Designing a minibinder for a bacterial dehydratase

The target, beta-hydroxyacyl-ACP dehydratase from a Planctomycetota bacterium: MAKKGIINPKDFPLDEIFMGPEEFGRFNPQRHEFLQLTNILHYDEEANLLVAHRHVEEGEWWSKGHIPGRPILPGALMVEMLAQAGSVHANLIFHFPENTFVGFAGLDSVRFRGAVDPACDIIIAGQVSGGSAARKAFRWKGQVLSMDGNILCEGEVFGMGL

The starting binder, a helical design of 72 residues: MELSLNELIKRLFSVWWMIQIFRVMNEGNPSEEIKERLRELEERFDRLFREVARRAKENGDEDVEEILELFR

Predicted starting complex, target first:
Amino acid sequence: MAKKGIINPKDFPLDEIFMGPEEFGRFNPQRHEFLQLTNILHYDEEANLLVAHRHVEEGEWWSKGHIPGRPILPGALMVEMLAQAGSVHANLIFHFPENTFVGFAGLDSVRFRGAVDPACDIIIAGQVSGGSAARKAFRWKGQVLSMDGNILCEGEVFGMGL
Amino acid sequence: MELSLNELIKRLFSVWWMIQIFRVMNEGNPSEEIKERLRELEERFDRLFREVARRAKENGDEDVEEILELFR
């Protein structure tokens, strides 16, 4: 049976945007094909929650090779989504200085639970699970969810501001 | 031109992360092409690590030495 995530995606309409890529791109250097977040939908400091959205289009760069005849979003890109979302959340909670480069130095407890067939929308949701503003270091525990709220990928990322 | 220590550190983190991404990719769909790329990245990581470590020791930079422990 599918495992439900930490939020209900129906509570976060895709057209109610907290932060678009021009804004969160100040935190995250990834661009073009390697940019794996579409919008940030919700940030709640008190609840320690970040909710992001990724629209997965047909014909993205990976779709012809992964897998020929049956496009399926590579699991590695879901891990990248966790990393990019964690970086945004850490920047917001810890107030990293402008132009801080976030480097990733840990990846733990990764589980893949479901496939993603384009075209579709998926949700990235998670919480800062550790860190220090003084050391510009963070751990982020996150999930990639289907719109039905089922976990597709989950894991924990460790990063540092350099 | 010689890269700054800060730039070498950024590259060290970036190469390390790419190694993790390719490892995940290889576990899901193993291929000799990914394995070859992994070996090249691991060699590049080793060279970056040694150079950062050398410069940190020369400068007595304890913060950088602590950063390097993340990868040991």
């Amino acid at each position: 049976m599918a495992k439900k995530g930490i939020i209900n995606p129906k509570d976060f309409p895709l057209d109610e945007i907290f932060m678009g890529p021009e804004e969160f791109g100040r935190f995250n250097p990834q661009r073009h094909e390697f940019l794996q977040l579409t919008n940030i939908l919700h940030y709640d400091e008190e609840a320690n929650l970040l909710v992001a959205h990724r629209h997965v289009e047909e014909g993205e760069w990976w779709s012809k090779g992964h897998i020929p005849g049956r496009p399926i979003l590579p699991g590695a890109l879901m891990v990248e989504m966790l990393a990019q979302a964690g970086s945004v959340h850490a920047n917001l909670i810890f107030h990293f200085p402008e132009n801080t480069f976030v480097g990733f130095a840990g990846l733990d407890s990764v589980r893949f639970r479901g496939a993603v067939d384009p075209a579709c929308d998926i949700i990235i949701a998670g919480q800062v699970s550790g860190g220090s503003a003084a050391r510009k270091a963070f751990r982020w525990k996150g999930q990639v969810l289907s719109m039905d709220g089922n976990i597709l990928c989950e894991g924990e990322v460790f990063g540092m501001g350099l | 031109m010689e890269l700054s220590l800060n730039e070498l550190i950024k590259r060290l983190f970036s190469v390390w992360w790419m190694i993790q991404i390719f490892r995940v990719m290889n576990e899901g769909n193993p291929s000799e092409e990914i394995k070859e790329r992994l070996r090249e990245l691991e060699e590049r990581f080793d060279r970056l690590f040694r150079e950062v470590a050398r410069r940190a020791k020369e400068n007595g930079d304890e913060d950088v030495e602590e950063i390097l422990e993340l990868f040991r």

The site on the target is largely nonpolar. It includes strand residues from Phe101 to Leu107 and from Val157 to Leu162, helical residues from Gly75 to Ala83, and the loop residues Val110 and Phe112. The binder meets it mainly through helix 1, with some help from helix 3.

All structures and binding outcomes here are computed predictions, not measurements. Each variant is made from the template, the best design so far, and compared with it. Swapped residues always belong to the binder, and the residues they touch belong to the target.

Problem. The binder's Phe13 lies against the target's Gly103, Ala105, Met160 and Leu162, and Met25 touches Ala76. Would a variant with p.Phe13Ala and p.Met25Asp be a stronger or a weaker candidate for binding?

Solution. Much weaker, by prediction, and no reliable bound structure emerges. Alanine cannot cover the surface that a ring does, and aspartate brings charge to a nonpolar contact. Either could be responsible.

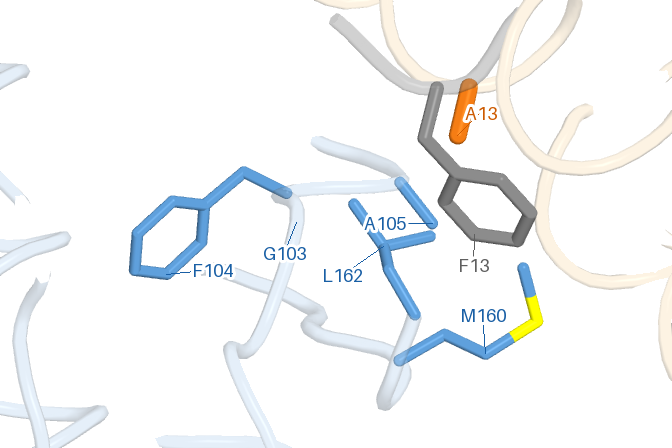
The swap p.Phe13Ala near Gly103, Ala105, Met160 and Leu162, with the old side chain gray, the new one orange and target residues blue. Each close-up shows one of several predicted models, with close polar atoms joined by dashes; the text goes by what most predictions agree on, which may be fewer bonds.

Problem. In helix 1, Ile9 touches Leu162, Phe13 covers the strands, and Val24 meets Ala76 and Phe112. How would binding shift with p.Ile9Phe, p.Phe13Met and p.Val24Ala?

Solution. It is predicted to weaken sharply, leaving the binder's placement uncertain. All three side chains stay nonpolar, which suggests that shape matters as well as greasiness.

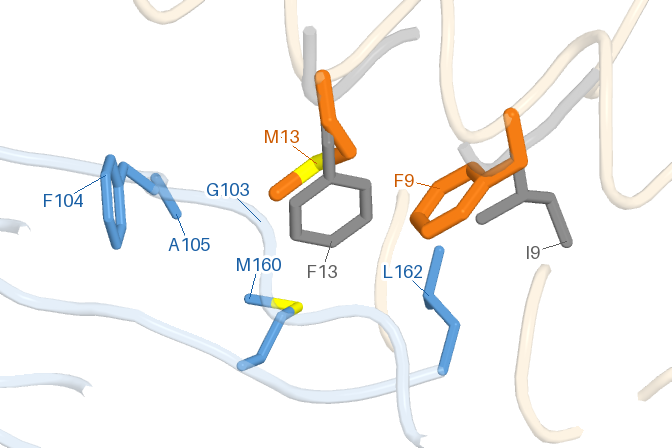
The swaps p.Phe13Met and p.Ile9Phe near the target's Gly103, Ala105, Met160 and Leu162.

Problem. Ser4, in a loop, has no lasting target contact, while Gln20 in helix 1 only grazes Leu107. Tag the variant with p.Ser4Thr and p.Gln20Leu as better, worse or a tie.

Solution. Better, in the prediction, and it becomes the template. Leu20 settles against Ala105, Gly106 and Leu107. The binder's Trp16 gains a hydrogen bond to the Ala105 backbone while leaving Phe104 and Gly106, and Val24 trades Ala76 for Leu107 and Val110. Since Thr4 makes no steady contact, the likelier cause is leucine covering a nonpolar patch that suits an amide poorly.

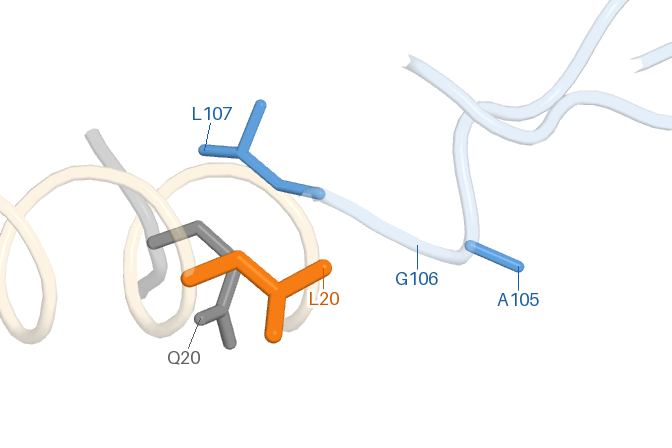
The swap p.Gln20Leu beside the target's Ala105, Gly106 and Leu107.

Problem. Phe13 sits on the strands, Val24 now meets Leu107, Val110 and Phe112, and Leu70 in helix 3 touches Phe158. Are p.Phe13Leu, p.Val24Met and p.Leu70Asn likely to hurt the interaction?

Solution. Yes, they are expected to hurt it badly, and the complex cannot be modelled with confidence. Losing a flat ring, lengthening residue 24 and making residue 70 polar are all possible causes.

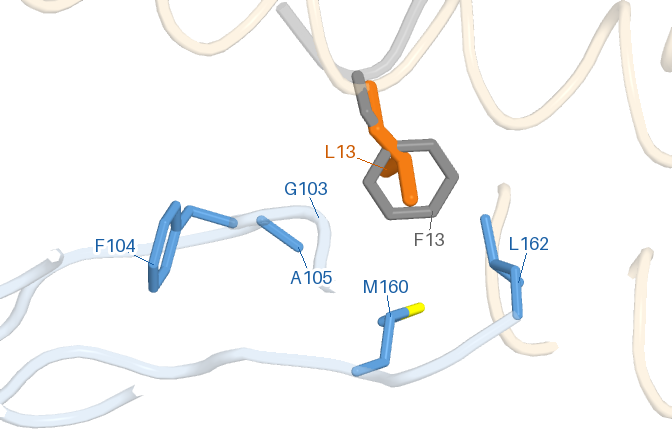
The swap p.Phe13Leu near the target's Gly103, Ala105, Met160 and Leu162.

Problem. Phe13 touches Gly103, Ala105, Met160 and Leu162, and Leu70 touches Phe158. Is binding preserved, improved or reduced following p.Phe13Ile and p.Leu70Val?

Solution. Reduced, as modelled. Ile13 keeps the old partners except Ala105, while Val70 touches both Phe158 and Met160. A branched side chain may cover the flat surface at Gly103 less well than a ring, though the two swaps are not separated here.

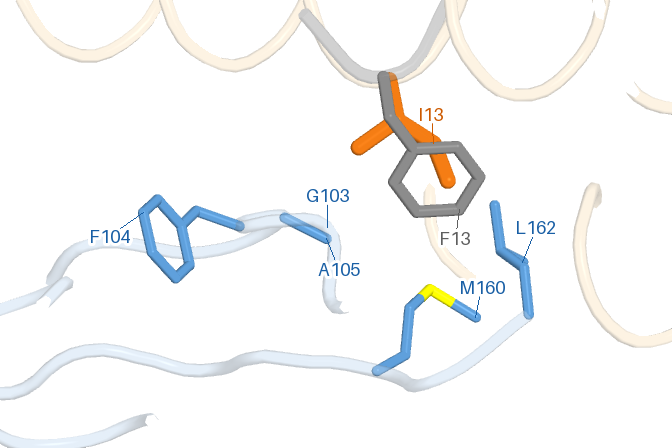
The swap p.Phe13Ile near the target's Gly103, Ala105, Met160 and Leu162.

Problem. Lys10 rests on Phe101, and Val24 on Leu107, Val110 and Phe112. Would p.Lys10Arg with p.Val24Ile make a stronger or a weaker candidate?

Solution. A far weaker one, the prediction says. Both new residues keep their partners, but the binder's Met25 loses Gly75 and Phe112, which it touches in the template. Perhaps isoleucine's extra carbon nudges this end of the helix out of place.

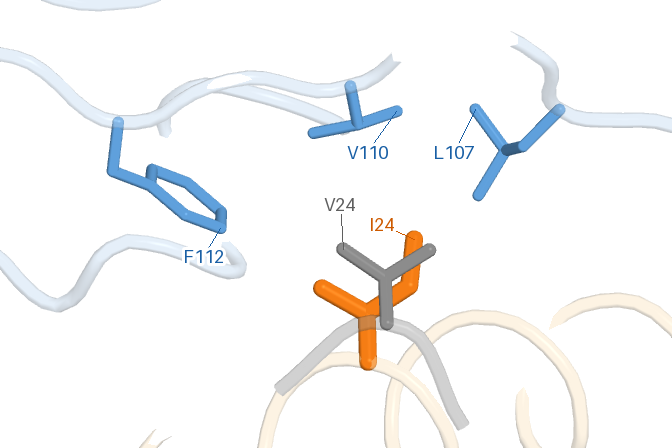
The swap p.Val24Ile among the target's Leu107, Val110 and Phe112.

Problem. Met25 lies against Gly75, Ala76 and Phe112. In helix 3, Ile67 brushes Met160 and Leu162, and Leu70 touches Phe158. How would binding shift with p.Met25Glu, p.Ile67Arg and p.Leu70Asp?

Solution. It would probably weaken greatly, and no dependable placement is found. Each swap puts a charge against nonpolar surface, where shedding water is likely to be costly.

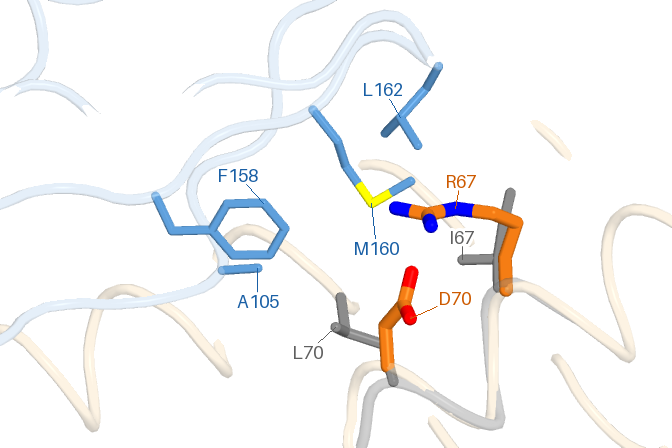
The swaps p.Ile67Arg and p.Leu70Asp, overlaid on the template's pose, near the target's Phe158, Met160 and Leu162.

Problem. Phe13 lies over Gly103 and its neighbours, and Val24 sits by Leu107, Val110 and Phe112. Tag the variant with p.Phe13Tyr and p.Val24Trp as better, worse or a tie.

Solution. Far worse, as computed, with no trustworthy complex. Tyrosine's hydroxyl may lack a partner, and tryptophan may be too big for the space that valine fills.

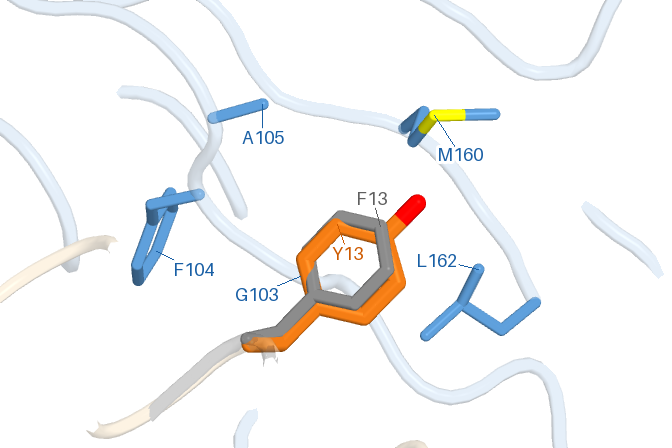
The swap p.Phe13Tyr, overlaid on the template's pose, near the target's Gly103, Ala105, Met160 and Leu162.

Problem. Neither Gly28 in helix 1 nor Arg50 in helix 2 touches the target steadily, while Leu70 meets Phe158. Are p.Gly28Asn, p.Arg50Ala and p.Leu70Val likely to hurt the interaction?

Solution. No, they are predicted to help, and all three enter the template. Asn28 reaches Phe112, Val70 touches Met160 instead of Phe158, and Ala50 stays off the interface. The binder's Ile67 now rests on Leu162, although Phe13 loses Ala105. Added contact at both ends of the site may explain the gain, but no swap can be credited alone. The presence of Val70 here also makes Ile13 the likelier culprit in their earlier pairing.

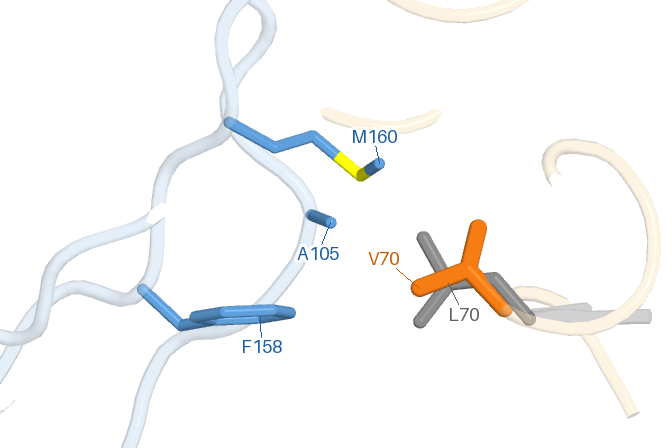
The swap p.Leu70Val near the target's Ala105, Phe158 and Met160.

Problem. Leu8 makes no regular target contact. Trp17 nestles among Val79, Ala83, Phe104, Leu107 and Val157 and hydrogen-bonds to Glu80. Is binding preserved, improved or reduced following p.Leu8Ala and p.Trp17Phe?

Solution. Reduced, according to the prediction. Phe17 keeps Ala83, Phe104 and Leu107 but loses Val79, Val157 and the hydrogen bond, and the binder's Val24 loses Leu107. The smaller ring has no NH to offer Glu80 and probably underfills the pocket, though Ala8 could also affect the binder's fold.

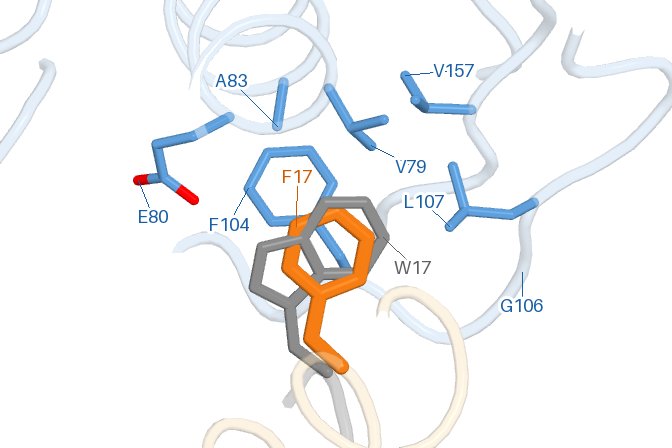
The swap p.Trp17Phe among the target's Val79, Glu80, Ala83, Phe104, Leu107 and Val157.

Problem. Phe13 now touches Gly103, Met160 and Leu162, and Ile21 in the same helix meets Ala76 and Val79. Would p.Phe13Gln with p.Ile21Phe make a stronger or a weaker candidate?

Solution. Much weaker, it seems from the modelling, which yields no convincing arrangement. Glutamine puts an amide on a nonpolar patch, and a ring at position 21 may crowd the target's helix.

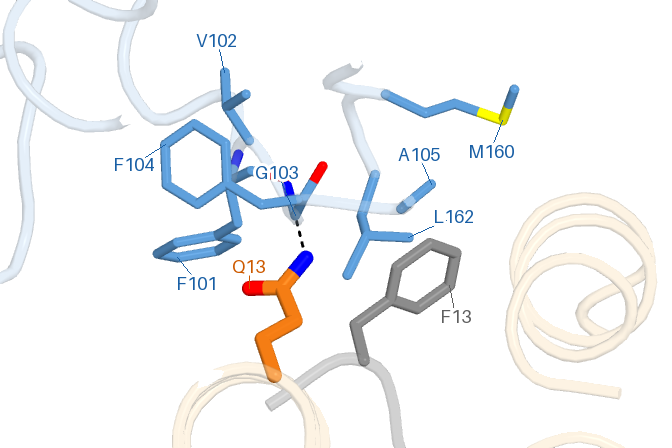
The swap p.Phe13Gln near the target's Phe101, Gly103, Met160 and Leu162.

Problem. Trp17 fills the pocket by Glu80, Met25 touches Gly75, Ala76 and Phe112, and Asp63 in helix 3 has no stable contact. How would binding shift with p.Trp17Phe, p.Met25Phe and p.Asp63Glu?

Solution. It is expected to weaken greatly. Phe17 again loses Val79, Val157 and Glu80, and Glu63 remains uninvolved. Phe25 keeps methionine's partners, but the binder's Val24 loses Leu107 and Asn28 loses Phe112. A rigid ring at position 25 may compound the loss of tryptophan by displacing its neighbours.

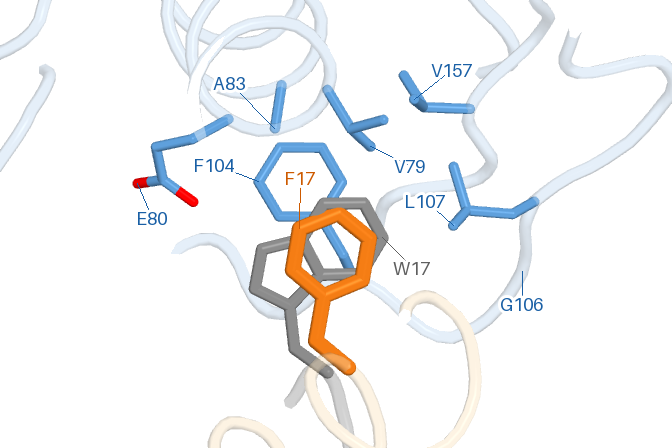
The swap p.Trp17Phe with the target's Val79, Glu80, Phe104, Leu107 and Val157.

Problem. Leu20 covers Ala105, Gly106 and Leu107, Met25 spans Gly75, Ala76 and Phe112, and Asn28 touches Phe112. Tag the variant with p.Leu20Gln, p.Met25Leu and p.Asn28Lys as better, worse or a tie.

Solution. Far worse, by prediction. Gln20 only skims Gly106 and Leu107, Leu25 retains just Phe112, and Lys28 scarcely reaches Val110 and Phe112. Packing thins at all three positions, so the loss may well be shared.

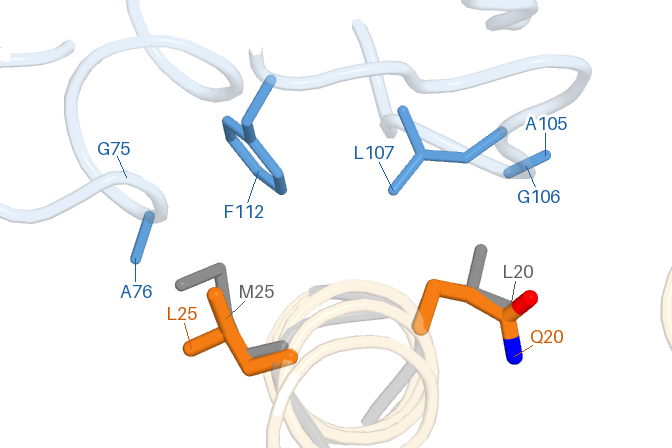
The swaps p.Met25Leu and p.Leu20Gln near the target's Gly75, Ala76, Ala105, Leu107 and Phe112.

Problem. Val24 touches Leu107, Val110 and Phe112, and Met25 touches Gly75, Ala76 and Phe112. Are p.Val24Lys and p.Met25Ile likely to hurt the interaction?

Solution. Yes, the prediction is that they hurt it. Ile25 keeps methionine's contacts, while Lys24 holds Leu107 and Val110 but loses Phe112. Lysine's carbon chain may stand in for valine only partly, and it brings a charge near nonpolar residues.

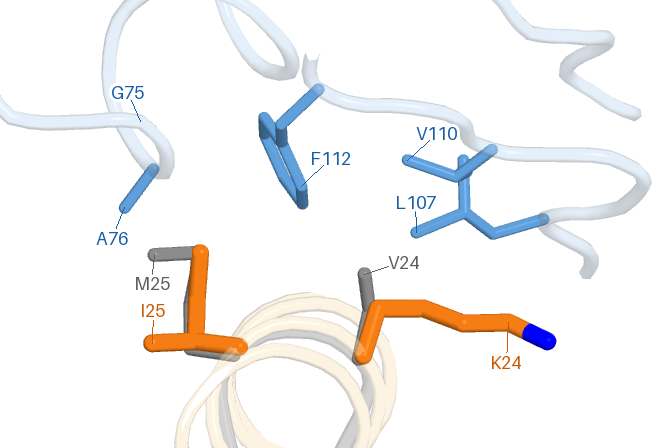
The swaps p.Met25Ile and p.Val24Lys near the target's Gly75, Ala76, Leu107, Val110 and Phe112.

Problem. Leu20 lies along Ala105 to Leu107, Ile21 meets Ala76 and Val79, and Asn28 meets Phe112. Is binding preserved, improved or reduced following p.Leu20Met, p.Ile21Arg and p.Asn28Gln?

Solution. Greatly reduced, as computed, and the binder has no well-defined position. A long, charged arginine against the target's helix is the most obvious suspect, though the milder swaps may contribute.

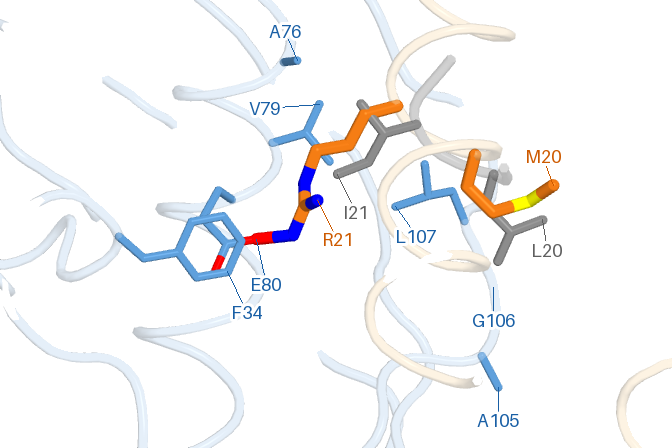
The swaps p.Ile21Arg and p.Leu20Met near the target's Ala76, Val79, Glu80, Ala105 and Leu107.

Problem. Lys10 leans on Phe101, and Leu20 on Ala105, Gly106 and Leu107. Would p.Lys10Pro with p.Leu20Asn make a stronger or a weaker candidate?

Solution. A much weaker one is predicted. Pro10 still touches Phe101 and the binder's Phe13 regains Ala105, but Asn20 keeps only Leu107. As with glutamine, an amide seems to cover this strand poorly, and proline may also distort helix 1.

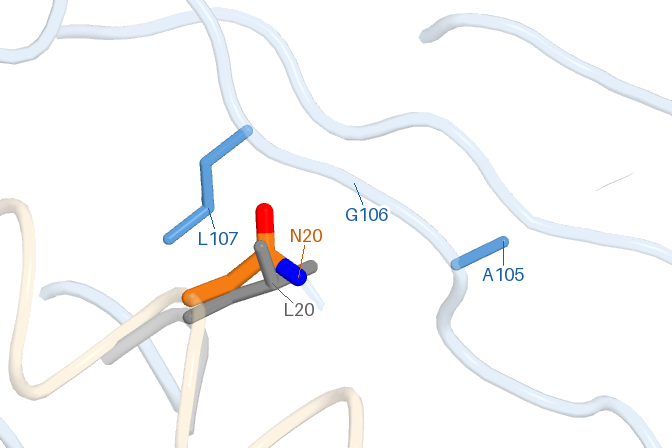
The swap p.Leu20Asn beside the target's Ala105, Gly106 and Leu107.

Problem. Lys10 touches Phe101, Trp17 occupies the pocket by Glu80, and Asn28 touches Phe112. How would binding shift with p.Lys10Ile, p.Trp17Ile and p.Asn28Leu?

Solution. It would likely weaken severely, with no credible complex modelled. Isoleucine has neither tryptophan's reach nor its hydrogen-bond donor, and nonpolar swaps elsewhere apparently do not compensate.

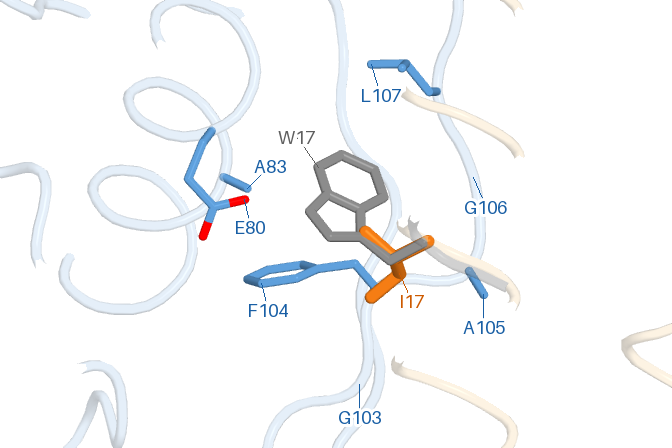
The swap p.Trp17Ile, overlaid on the template's pose, near the target's Glu80, Ala83, Phe104 and Leu107.

Problem. Asn6 in helix 1 has no persistent target contact, and Lys10 rests on Phe101. Tag the variant with p.Asn6Arg and p.Lys10Arg as better, worse or a tie.

Solution. A predicted tie, so the template stays. Arg10 keeps Phe101, and Arg6 adds a hydrogen bond to the backbone of the target's Asn99. Such a bond at the rim may merely replace one with water. Arg10 appears tolerated here, which points toward Ile24 as the trouble in their earlier pairing, although the template has since changed.

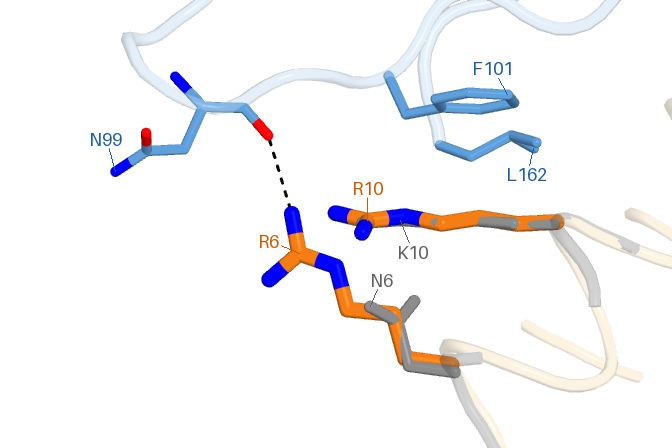
The swaps p.Lys10Arg and p.Asn6Arg near the target's Asn99, Phe101 and Leu162.

Problem. Trp17 bonds to Glu80 within its pocket, and Val24 meets Leu107, Val110 and Phe112. Are p.Trp17Ala and p.Val24Ile likely to hurt the interaction?

Solution. Yes, they are predicted to hurt it severely, and the bound arrangement becomes uncertain. Alanine would leave the pocket nearly empty and Glu80 without its binder partner, while Ile24 is already under suspicion.

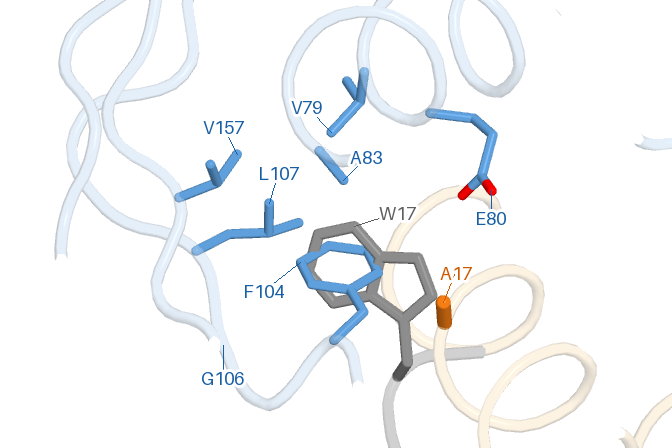
The swap p.Trp17Ala among the target's Val79, Glu80, Ala83, Phe104, Leu107 and Val157.

The best design overall carries p.Ser4Thr, p.Gln20Leu, p.Gly28Asn, p.Arg50Ala and p.Leu70Val. It is predicted to bind far better than the starting binder, and its interface is modelled with confidence.

Its sequence: MELTLNELIKRLFSVWWMILIFRVMNENNPSEEIKERLRELEERFDRLFAEVARRAKENGDEDVEEILEVFR

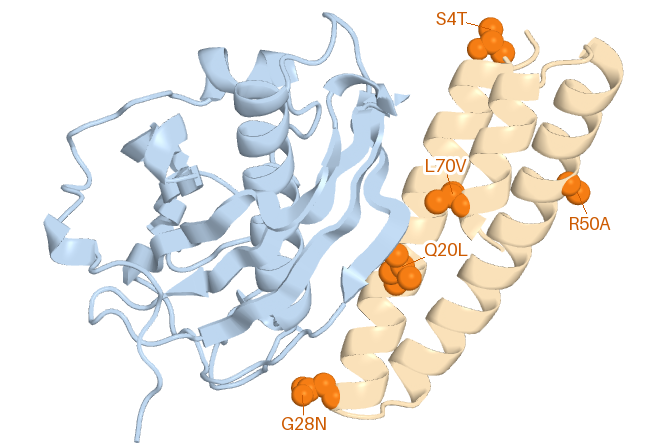
The whole final complex, with the target pale blue, the binder pale orange and side chains that differ from the start as orange spheres.

For this target, the predictions favor a closely fitted, mostly nonpolar face on binder helix 1. Tryptophan at 17 fills the pocket and donates a hydrogen bond to the target's Glu80. Phenylalanine at 13 covers Gly103, Met160 and Leu162, and leucine at 20 covers Ala105 to Leu107, beside the backbone hydrogen bond from the binder's Trp16 to Ala105. Isoleucine at 21 and methionine at 25 meet the target's helix, while a compact valine at 24 fits by Leu107, Val110 and Phe112. At the edges, the favored design sets Asn28 on Phe112, Ile67 on Leu162 and Val70 on Met160, and either lysine or arginine at 10 seems able to lie on Phe101.

Because swaps come in groups, the case for each position is an inference. Taken together, the predictions argue against replacing the rings at 13 and 17, putting an amide at 20, enlarging residue 24, or placing charges against the target's nonpolar surface.